# Side-chain replacements at a nanobody interface

The target is a plasmid stabilization system protein from Pseudomonadota.

Target sequence: MPRRIVILDSAKVEFKDIKKHVKKEFGESVWNAVNAEYKNSFNLIKNNPEIGSHIDELKELGITNVKYALVRQTRVVYEFDESLVLIHMLIHTRRDFRTHLFKRLFNQ

Starting nanobody, numbered sequentially rather than by an antibody scheme: EVQLVESGGGLVQPGRSLTLSCAASGFTVSRAAMGWYRQAPGKQRELVAAIFLDMIEYADSVKGRFTISRDNAKNSIYLQMNSLRPEDTALYYCAARLSLSGLDYWGQGTQVTVSS

A model of the two together, with the target as the first chain:
Amino acid sequence: MPRRIVILDSAKVEFKDIKKHVKKEFGESVWNAVNAEYKNSFNLIKNNPEIGSHIDELKELGITNVKYALVRQTRVVYEFDESLVLIHMLIHTRRDFRTHLFKRLFNQ
Amino acid sequence: EVQLVESGGGLVQPGRSLTLSCAASGFTVSRAAMGWYRQAPGKQRELVAAIFLDMIEYADSVKGRFTISRDNAKNSIYLQMNSLRPEDTALYYCAARLSLSGLDYWGQGTQVTVSS
Repeated sequence: MPRRIVILDSAKVEFKDIKKHVKKEFGESVWNAVNAEYKNSFNLIKNNPEIGSHIDELKELGITNVKYALVRQTRVVYEFDESLVLIHMLIHTRRDFRTHLFKRLFNQ
Repeated sequence: EVQLVESGGGLVQPGRSLTLSCAASGFTVSRAAMGWYRQAPGKQRELVAAIFLDMIEYADSVKGRFTISRDNAKNSIYLQMNSLRPEDTALYYCAARLSLSGLDYWGQGTQVTVSS
């Protein structure tokens, strides 16, 4: 049974920023390829969310339904259950993930 | 069932110290995102101090004066408030978040009044 996938507002903002950056620096053709990779990743997550990697900080808390997948240098952080996939964050792999996660947990 | 019970509030003179306690049940504090918030009359509730794993953050207005800590044996968090000022007067809440998209859990609050 297919899950619904919902991209949360914070992730939409991050996606738009990635799109703008890629188009500016590398052009439309590169953006089309990157966009296709995102669409493929979202479809894979939607159909089998267990394929993502665990997030060590959340696994220590016993939270195993929040994972990430890589699209190039971006971590796509998502949460899932049997009916729904929520895309929470798209963050560059060089950014301080723990600080970003901390802000998210305290609504900062 | 998750419960948070604050204690330690009261009336104190400016410049004095006070320690707030938050006893948790229904989850383990060492594995949760825990924080102290405060709400003064007519103002929005604001984060004062937060602790998650090995990370601690403070509001700029309390940095250097307040210290959050965690005691795993008592399943509690604390807020040590030093050099108290009248502007620290507020209802102080303990809060916990156990998941990324789940609800916050809140205590009933403990009143701190700093007055001459």

All structures and binding effects described here are computed, and none is measured.

## CDR1, CDR2 and the target's helices

The first trial changes binder Arg31 to Lys and Phe52 to Val, and the predicted outcome is a gain of affinity. In CDR1, Lys31 does what the arginine did, hydrogen bonding to the backbone of target Glu60 and resting against target Leu61. In CDR2, Val52 keeps contact with target Leu61 and Phe102 but exchanges Leu101 and Leu105 for Phe106. Binder Leu53 also reaches target Glu60, while binder Arg97 loses a hydrogen bond to the target backbone. The smaller valine may let the surfaces settle together, although the replacements are not separated. Both pass into the template, the best design so far, on which each subsequent trial is built.

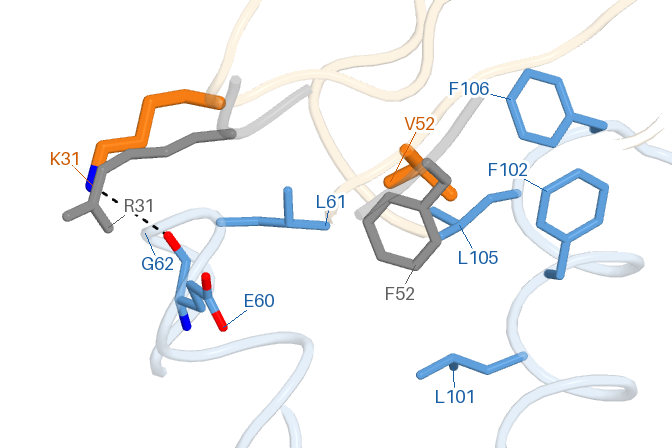
Phe52 to Val and Arg31 to Lys, with old side chains in gray, new ones in orange, and target residues including Glu60, Leu61, Phe102 and Phe106 in blue. Each close-up shows one of several predicted models, with close polar atoms joined by dashes; a bond that most other predictions lack is treated as absent in the text.

Assessed with Ser30 to Leu and Ala32 to Phe, the binder is predicted to underperform the template by a wide margin. Both original CDR1 residues only graze target Leu61, and the variant cannot be placed reliably on the target. Light contact evidently need not mean there is room for larger hydrophobic groups.

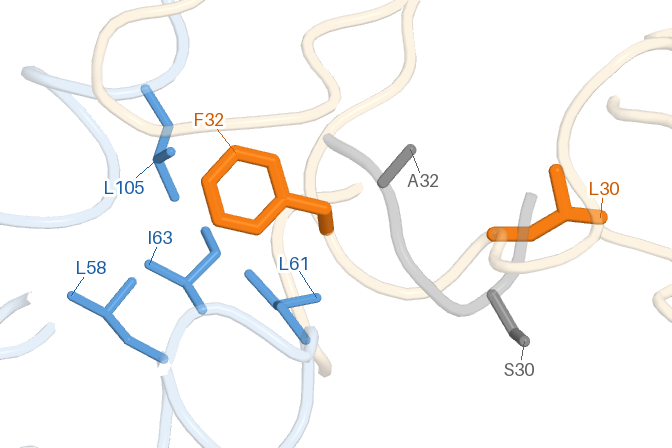
Ala32 to Phe and Ser30 to Leu, laid onto the template's pose near target Leu58, Leu61 and Ile63.

Should Ala50 to Tyr and Arg97 to Val be adopted, the target is expected to be held more tightly. Tyr50 in CDR2 meets target Phe102 and Phe106, as the alanine did, but offers them an aromatic ring. In CDR3, Arg97 had hydrogen bonded to target Asn107 while lying near the like charge of target Arg104. Valine gives up both interactions, stays against target Leu105 and adds Phe106.

Elsewhere, binder Tyr37 gains target Phe106 and binder Met55 gains target Thr99, whereas binder Lys31 and Asp104 lose hydrogen bonds and binder Glu57 leaves target Phe102. Better nonpolar packing and relief of repulsion plausibly outweigh these losses. Both replacements enter the template.

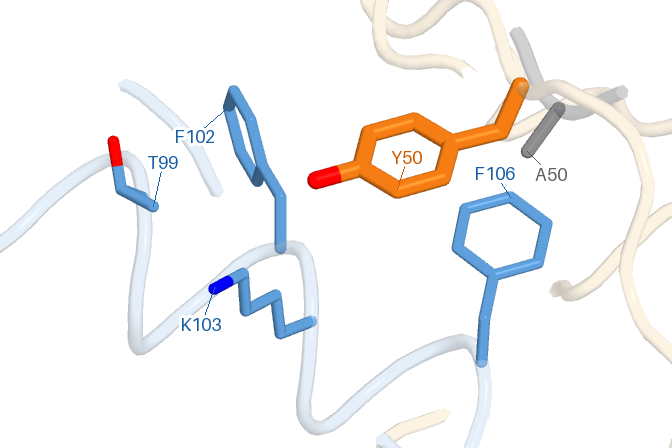
Ala50 to Tyr beside target Thr99, Phe102, Lys103 and Phe106.

The next trial, Lys31 to Phe with Val52 to Tyr, is a large predicted regression from the template. Lys31 now only skirts target Glu60 and Leu61, but Val52 sits among target Leu61, Phe102 and Phe106. No dependable complex emerges, perhaps because tyrosine crowds a site suited to valine.

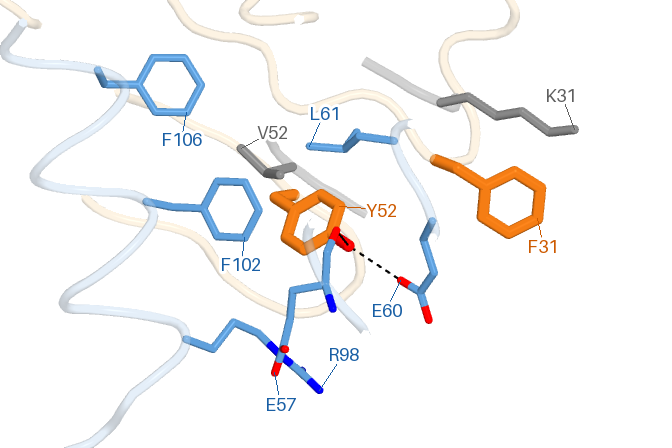
Val52 to Tyr and Lys31 to Phe near target Glu60, Leu61, Phe102 and Phe106.

## Around target Phe106 and Leu61

For Gly35 to Arg and Ser99 to Lys, the predicted outcome is a large loss of affinity. Gly35, at the end of CDR1, lies at the edge of target Phe106, and Ser99 in CDR3 brushes target Ile63 and Leu105. The variant has no well-defined binding mode, and long, charged side chains probably suit these nonpolar surroundings poorly.

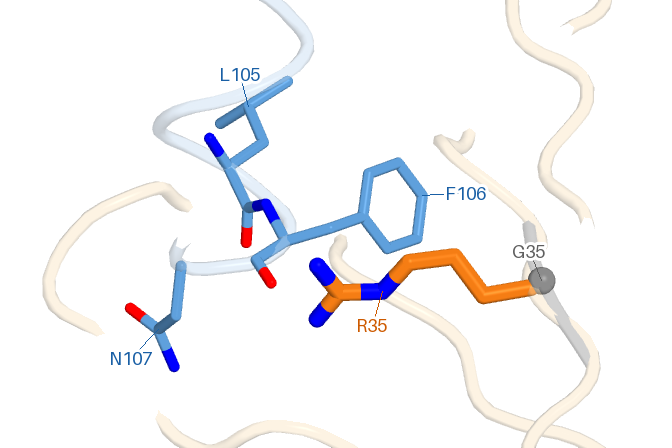
Gly35 to Arg, laid onto the template's pose beside target Leu105, Phe106 and Asn107.

With Tyr50 to Ala, Leu53 to Phe and Met55 to Val, the modelled binder greatly underperforms the template. These replacements alter much of the CDR2 surface: Tyr50 covers target Phe102 and Phe106, Leu53 lies along target Glu57, Glu60 and Leu61, and Met55 meets target Thr99 and Phe102. Without a trustworthy structure, the loss cannot be assigned to any one of them.

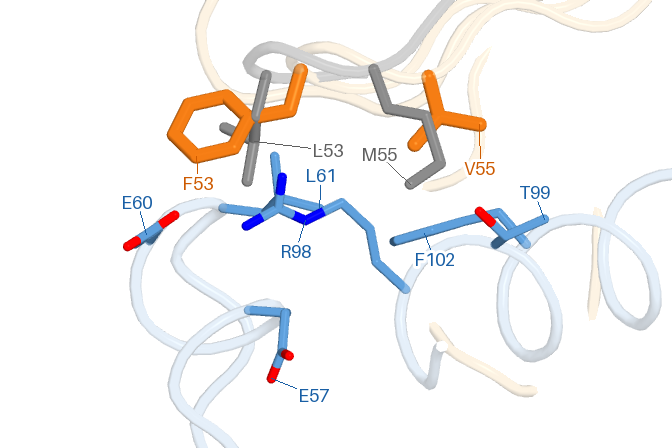
Leu53 to Phe and Met55 to Val near target Glu57, Leu61, Thr99 and Phe102.

Should Lys31 to Ser and Leu53 to Asn be adopted, the target is predicted to be held far more weakly. Ser31 remains as peripheral as the lysine. Asn53, however, gives up the leucine's packing along target Glu57, Glu60 and Leu61, and makes only glancing contact with target Glu60 and Arg98. Binder Leu47 also parts from target Gln108. Position 53 is the likelier cause, since leucine can cover the nonpolar stems of glutamates better than a short polar amide can.

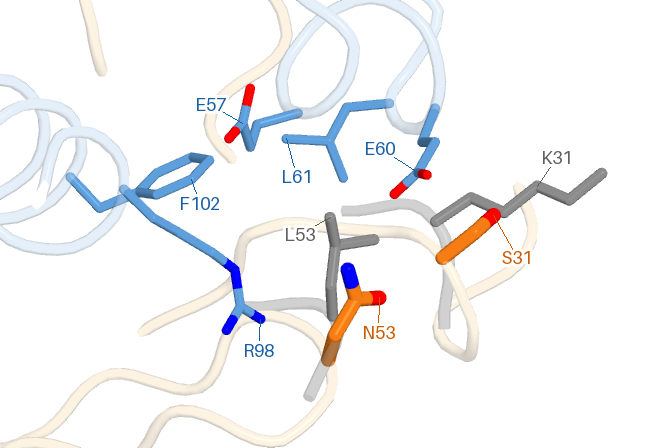
Leu53 to Asn and Lys31 to Ser beside target Glu57, Glu60, Leu61 and Arg98.

Ala33 to Tyr with Ser99 to Trp gives a steep computed regression from the template. Ala33 in CDR1 rests directly against target Phe106, while Ser99 lies near target Ile63 and Leu105. The variant finds no convincing placement, which suggests that at least one ring is too large for its site.

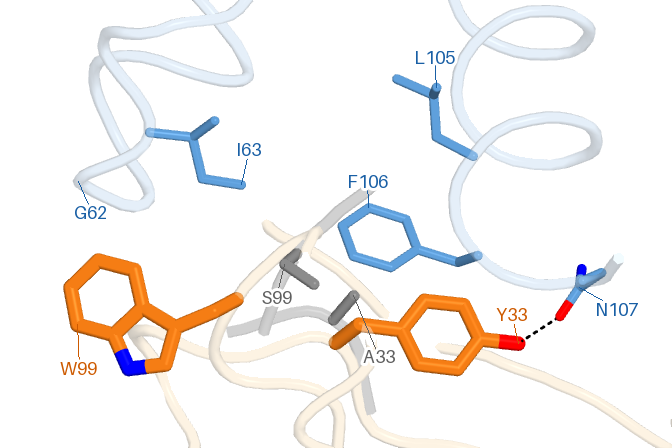
Ala33 to Tyr and Ser99 to Trp near target Ile63, Leu105 and Phe106.

## The target's strands and the adjoining helix

For Tyr50 to Ala, Val52 to Ala and Leu100 to Phe, the prediction is essentially no change in affinity. In CDR3, Phe100 retains the leucine's contacts with target Val66, His88 and Leu105 and extends to Leu58, Val77, Met89, Leu101 and Arg104. Meanwhile Ala50 loses target Phe102, Ala52 and binder Tyr37 lose target Phe106, and binder Met55 loses target Thr99. A gain in CDR3 may thus be offsetting a loss around CDR2. The template stays as it is.

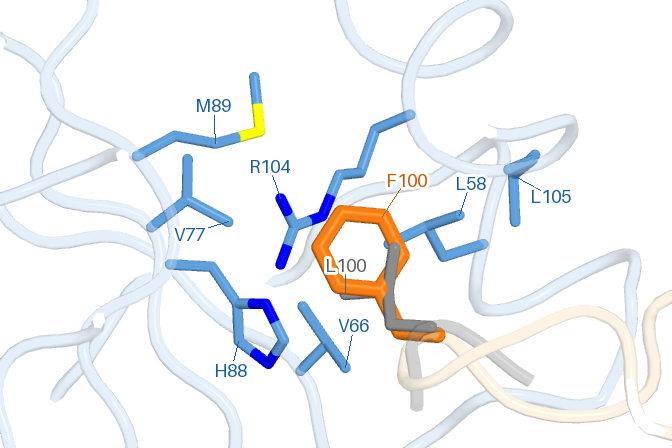
Leu100 to Phe among target Leu58, Val66, Val77, His88 and Leu105.

Assessed with Ala33 to Asp and Ser101 to Asp, the binder is expected to fall far below the template. The resulting structure is uncertain, but the original contacts suggest two difficulties. Asp33 would put a charge against target Phe106, and Asp101 would replace a CDR3 serine that hydrogen bonds to target Glu79 with a group that repels it.

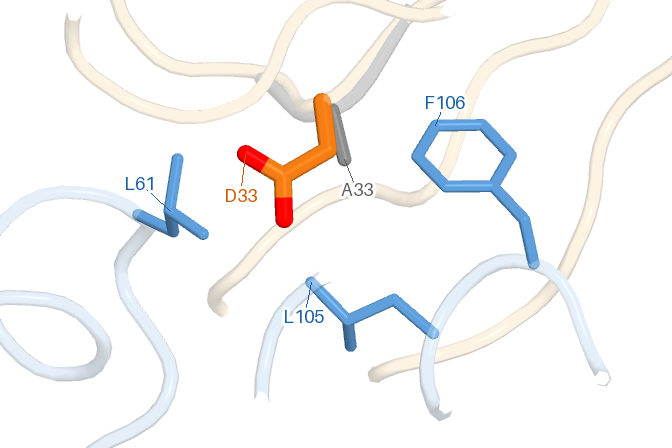
Ala33 to Asp, laid onto the template's pose near target Leu61, Leu105 and Phe106.

Should Gly35 to Ile and Tyr50 to Leu be adopted, the modelled hold on the target becomes much weaker. Isoleucine adds a branched side chain beside target Phe106, while leucine removes the ring that meets target Phe102 and Phe106. Either could be responsible, as no reliable arrangement of the two proteins is found.

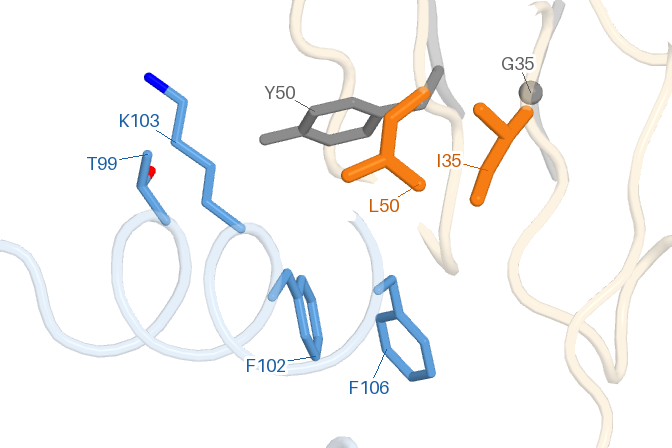
Tyr50 to Leu and Gly35 to Ile beside target Phe102, Lys103 and Phe106.

Gly35 to Arg with Ser101 to Thr is a severe predicted regression from the template, and the binding geometry is unresolved. Threonine retains a hydroxyl that could in principle bond to target Glu79. Suspicion therefore falls more on the arginine beside target Phe106, although threonine is not tested alone.

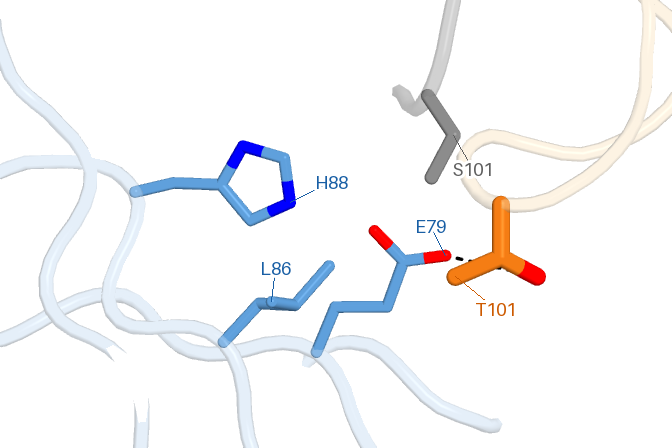
Ser101 to Thr near target Glu79, Leu86 and His88.

For Ala33 to Leu, Leu53 to Ile and Ser101 to Asp, the computed outcome is a large loss of affinity. The variant has no credible complex to inspect. Added bulk against target Phe106, altered branching beside target Leu61 and a negative charge facing target Glu79 are all possible causes.

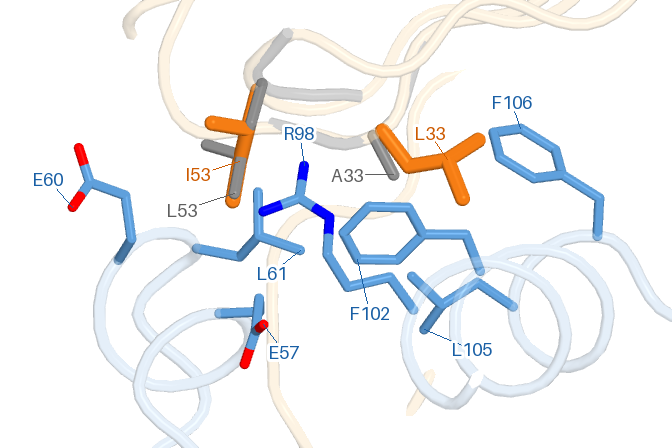
Leu53 to Ile and Ala33 to Leu, laid onto the template's pose near target Glu57, Leu61 and Phe106.

## The helical face opposite CDR1 and CDR2

With Ala32 to Val and Gly35 to Leu, the binder is predicted to perform far worse than the template. The original residues make only marginal contact with target Leu61 and Phe106, respectively, and enlarging them leaves the binder without a clear position. Their small size may matter for the shape of CDR1 or for close approach to the target.

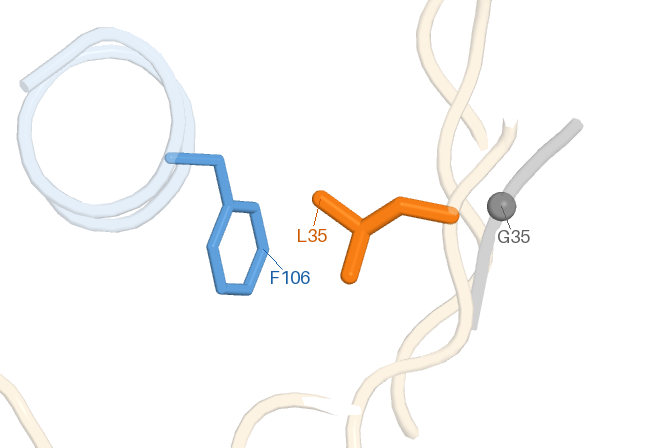
Gly35 to Leu beside target Phe106.

Should Val52 to Phe and Met55 to Phe be adopted, the target is expected to be held much more weakly. Both template residues touch target Phe102, and the variant cannot be positioned with confidence. The starting design did accommodate Phe52, so the difficulty may lie with Phe55 or with crowding several rings together now that Tyr50 is present.

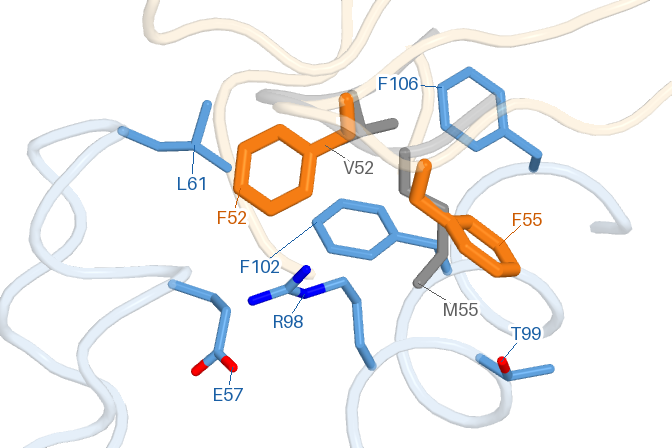
Val52 to Phe and Met55 to Phe near target Leu61, Arg98, Phe102 and Phe106.

The combination of Lys31 to Arg, Ala32 to Phe and Val52 to Tyr is a large modelled regression, with no settled structure. Arg31 merely restores a starting residue. The rings introduced near target Leu61 are more probable causes, each having appeared in an earlier unfavorable trial.

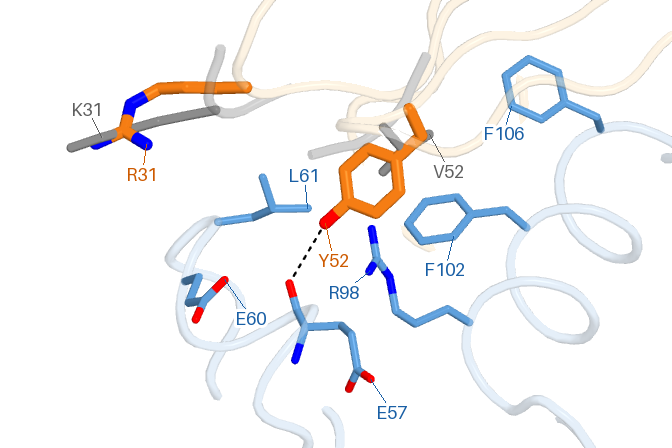
Val52 to Tyr and Lys31 to Arg near target Glu60, Leu61, Phe102 and Phe106.

## CDR3 and CDR2 along the target's C-terminal helix

For binder Glu57 to Asn, Leu100 to Phe and Leu103 to Lys, the predicted outcome is a gain of affinity. Phe100 keeps target Val66, His88 and Leu105, adds Leu58, Leu101 and Arg104, and forms a backbone hydrogen bond with target Gln108. Binder Asn57 lightly touches target Lys103, where the glutamate had no persistent contact, and binder position 103 has no stable partner before or after. Binder Tyr50 gains target Lys103, while binder Leu47 loses target Gln108.

The contacts point to the phenylalanine filling the space between the target's strands and helices, this time with Tyr50 and Val52 intact, but its contribution is not isolated. All three replacements join the template.

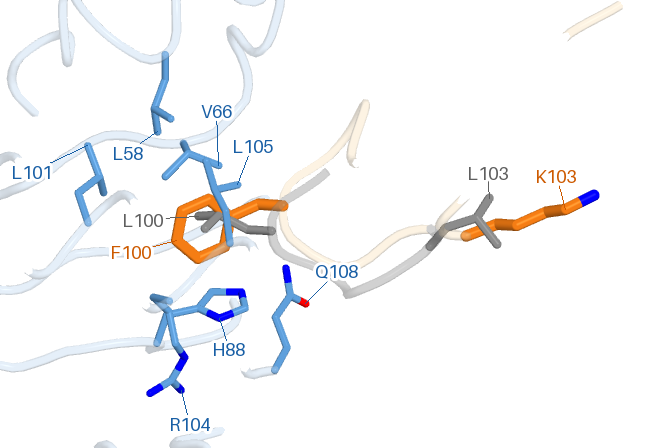
Leu100 to Phe and Leu103 to Lys, with target Leu58, Val66, His88, Leu105 and Gln108.

Assessed with Tyr50 to Ala and Val52 to Leu, the binder is predicted to underperform the template. Ala50 still meets target Phe102 and Phe106 but loses Lys103, and binder Tyr37 separates from target Phe106. Leu52 adds target Leu105, binder Leu47 regains target Gln108, and binder Asn57 reaches target Phe102. These additions apparently fail to make up for the fit of the tyrosine and valine pair.

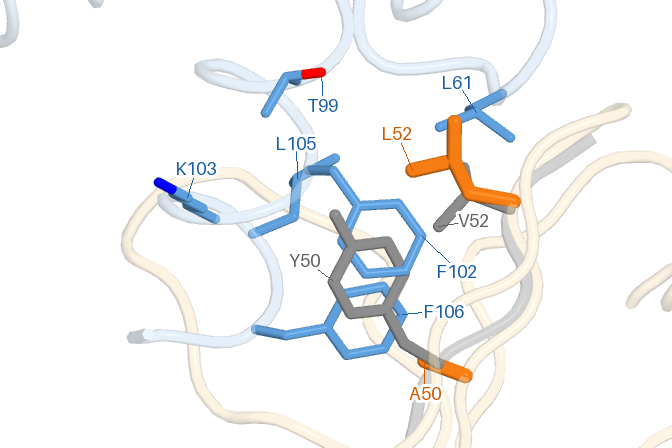
Val52 to Leu and Tyr50 to Ala beside target Leu61, Phe102, Lys103 and Phe106.

Should Ser30 to Arg and Val52 to Leu be adopted, the target is predicted to be held far more weakly. Neither residue at binder position 30 makes lasting contact, and Leu52 has the same partners as valine. Binder Tyr37 loses target Phe106 and binder Tyr50 loses target Lys103, while binder Leu47 regains target Gln108. The longer leucine may displace its neighbors, but the contacts do not explain so large a loss.

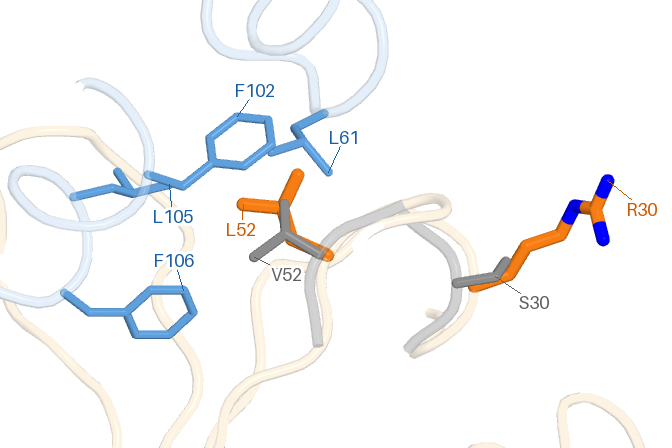
Val52 to Leu and Ser30 to Arg, with target Leu61, Phe102, Leu105 and Phe106.

## The interface as a whole

The best design carries Arg31 to Lys, Ala50 to Tyr, Phe52 to Val, Glu57 to Asn, Arg97 to Val, Leu100 to Phe and Leu103 to Lys. It is predicted to bind far better than the starting nanobody, and its interface is modelled with moderate confidence.

Final sequence: EVQLVESGGGLVQPGRSLTLSCAASGFTVSKAAMGWYRQAPGKQRELVAYIVLDMINYADSVKGRFTISRDNAKNSIYLQMNSLRPEDTALYYCAAVLSFSGKDYWGQGTQVTVSS

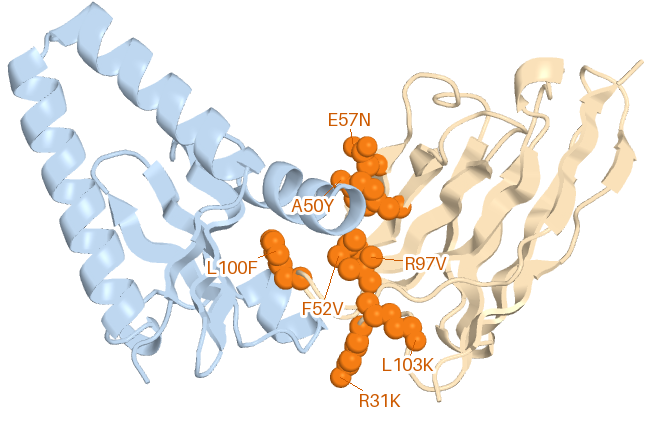
The final complex, with the target in pale blue, the binder in pale orange and side chains that differ from the start as orange spheres.

The predictions favor a closely fitted, largely nonpolar surface around target Leu61, Phe102, Leu105 and Phe106. The binder supplies it with an aromatic residue at 50, compact valines at 52 and 97, a small Ala33, and the framework residues Leu47 and Tyr37, the latter also hydrogen bonding to the backbone of target Phe106. Binder Leu53 and Met55 extend this packing, and a phenylalanine at 100 spans the target's strands and helices. Two polar contacts persist from the start: the salt bridge from binder Asp54 to target Arg98, which no trial tests, and the hydrogen bond from binder Ser101 to target Glu79.

The predictions disfavor enlarging binder positions 30, 32, 33, 35 and 99, exceeding the size of valine at 52, making 53 polar, or placing an acid at 101. Because every trial combines replacements, these preferences are inferences. Taken together, they favor rings at 50 and 100, with small or compact side chains where the target's helix approaches the binder most closely.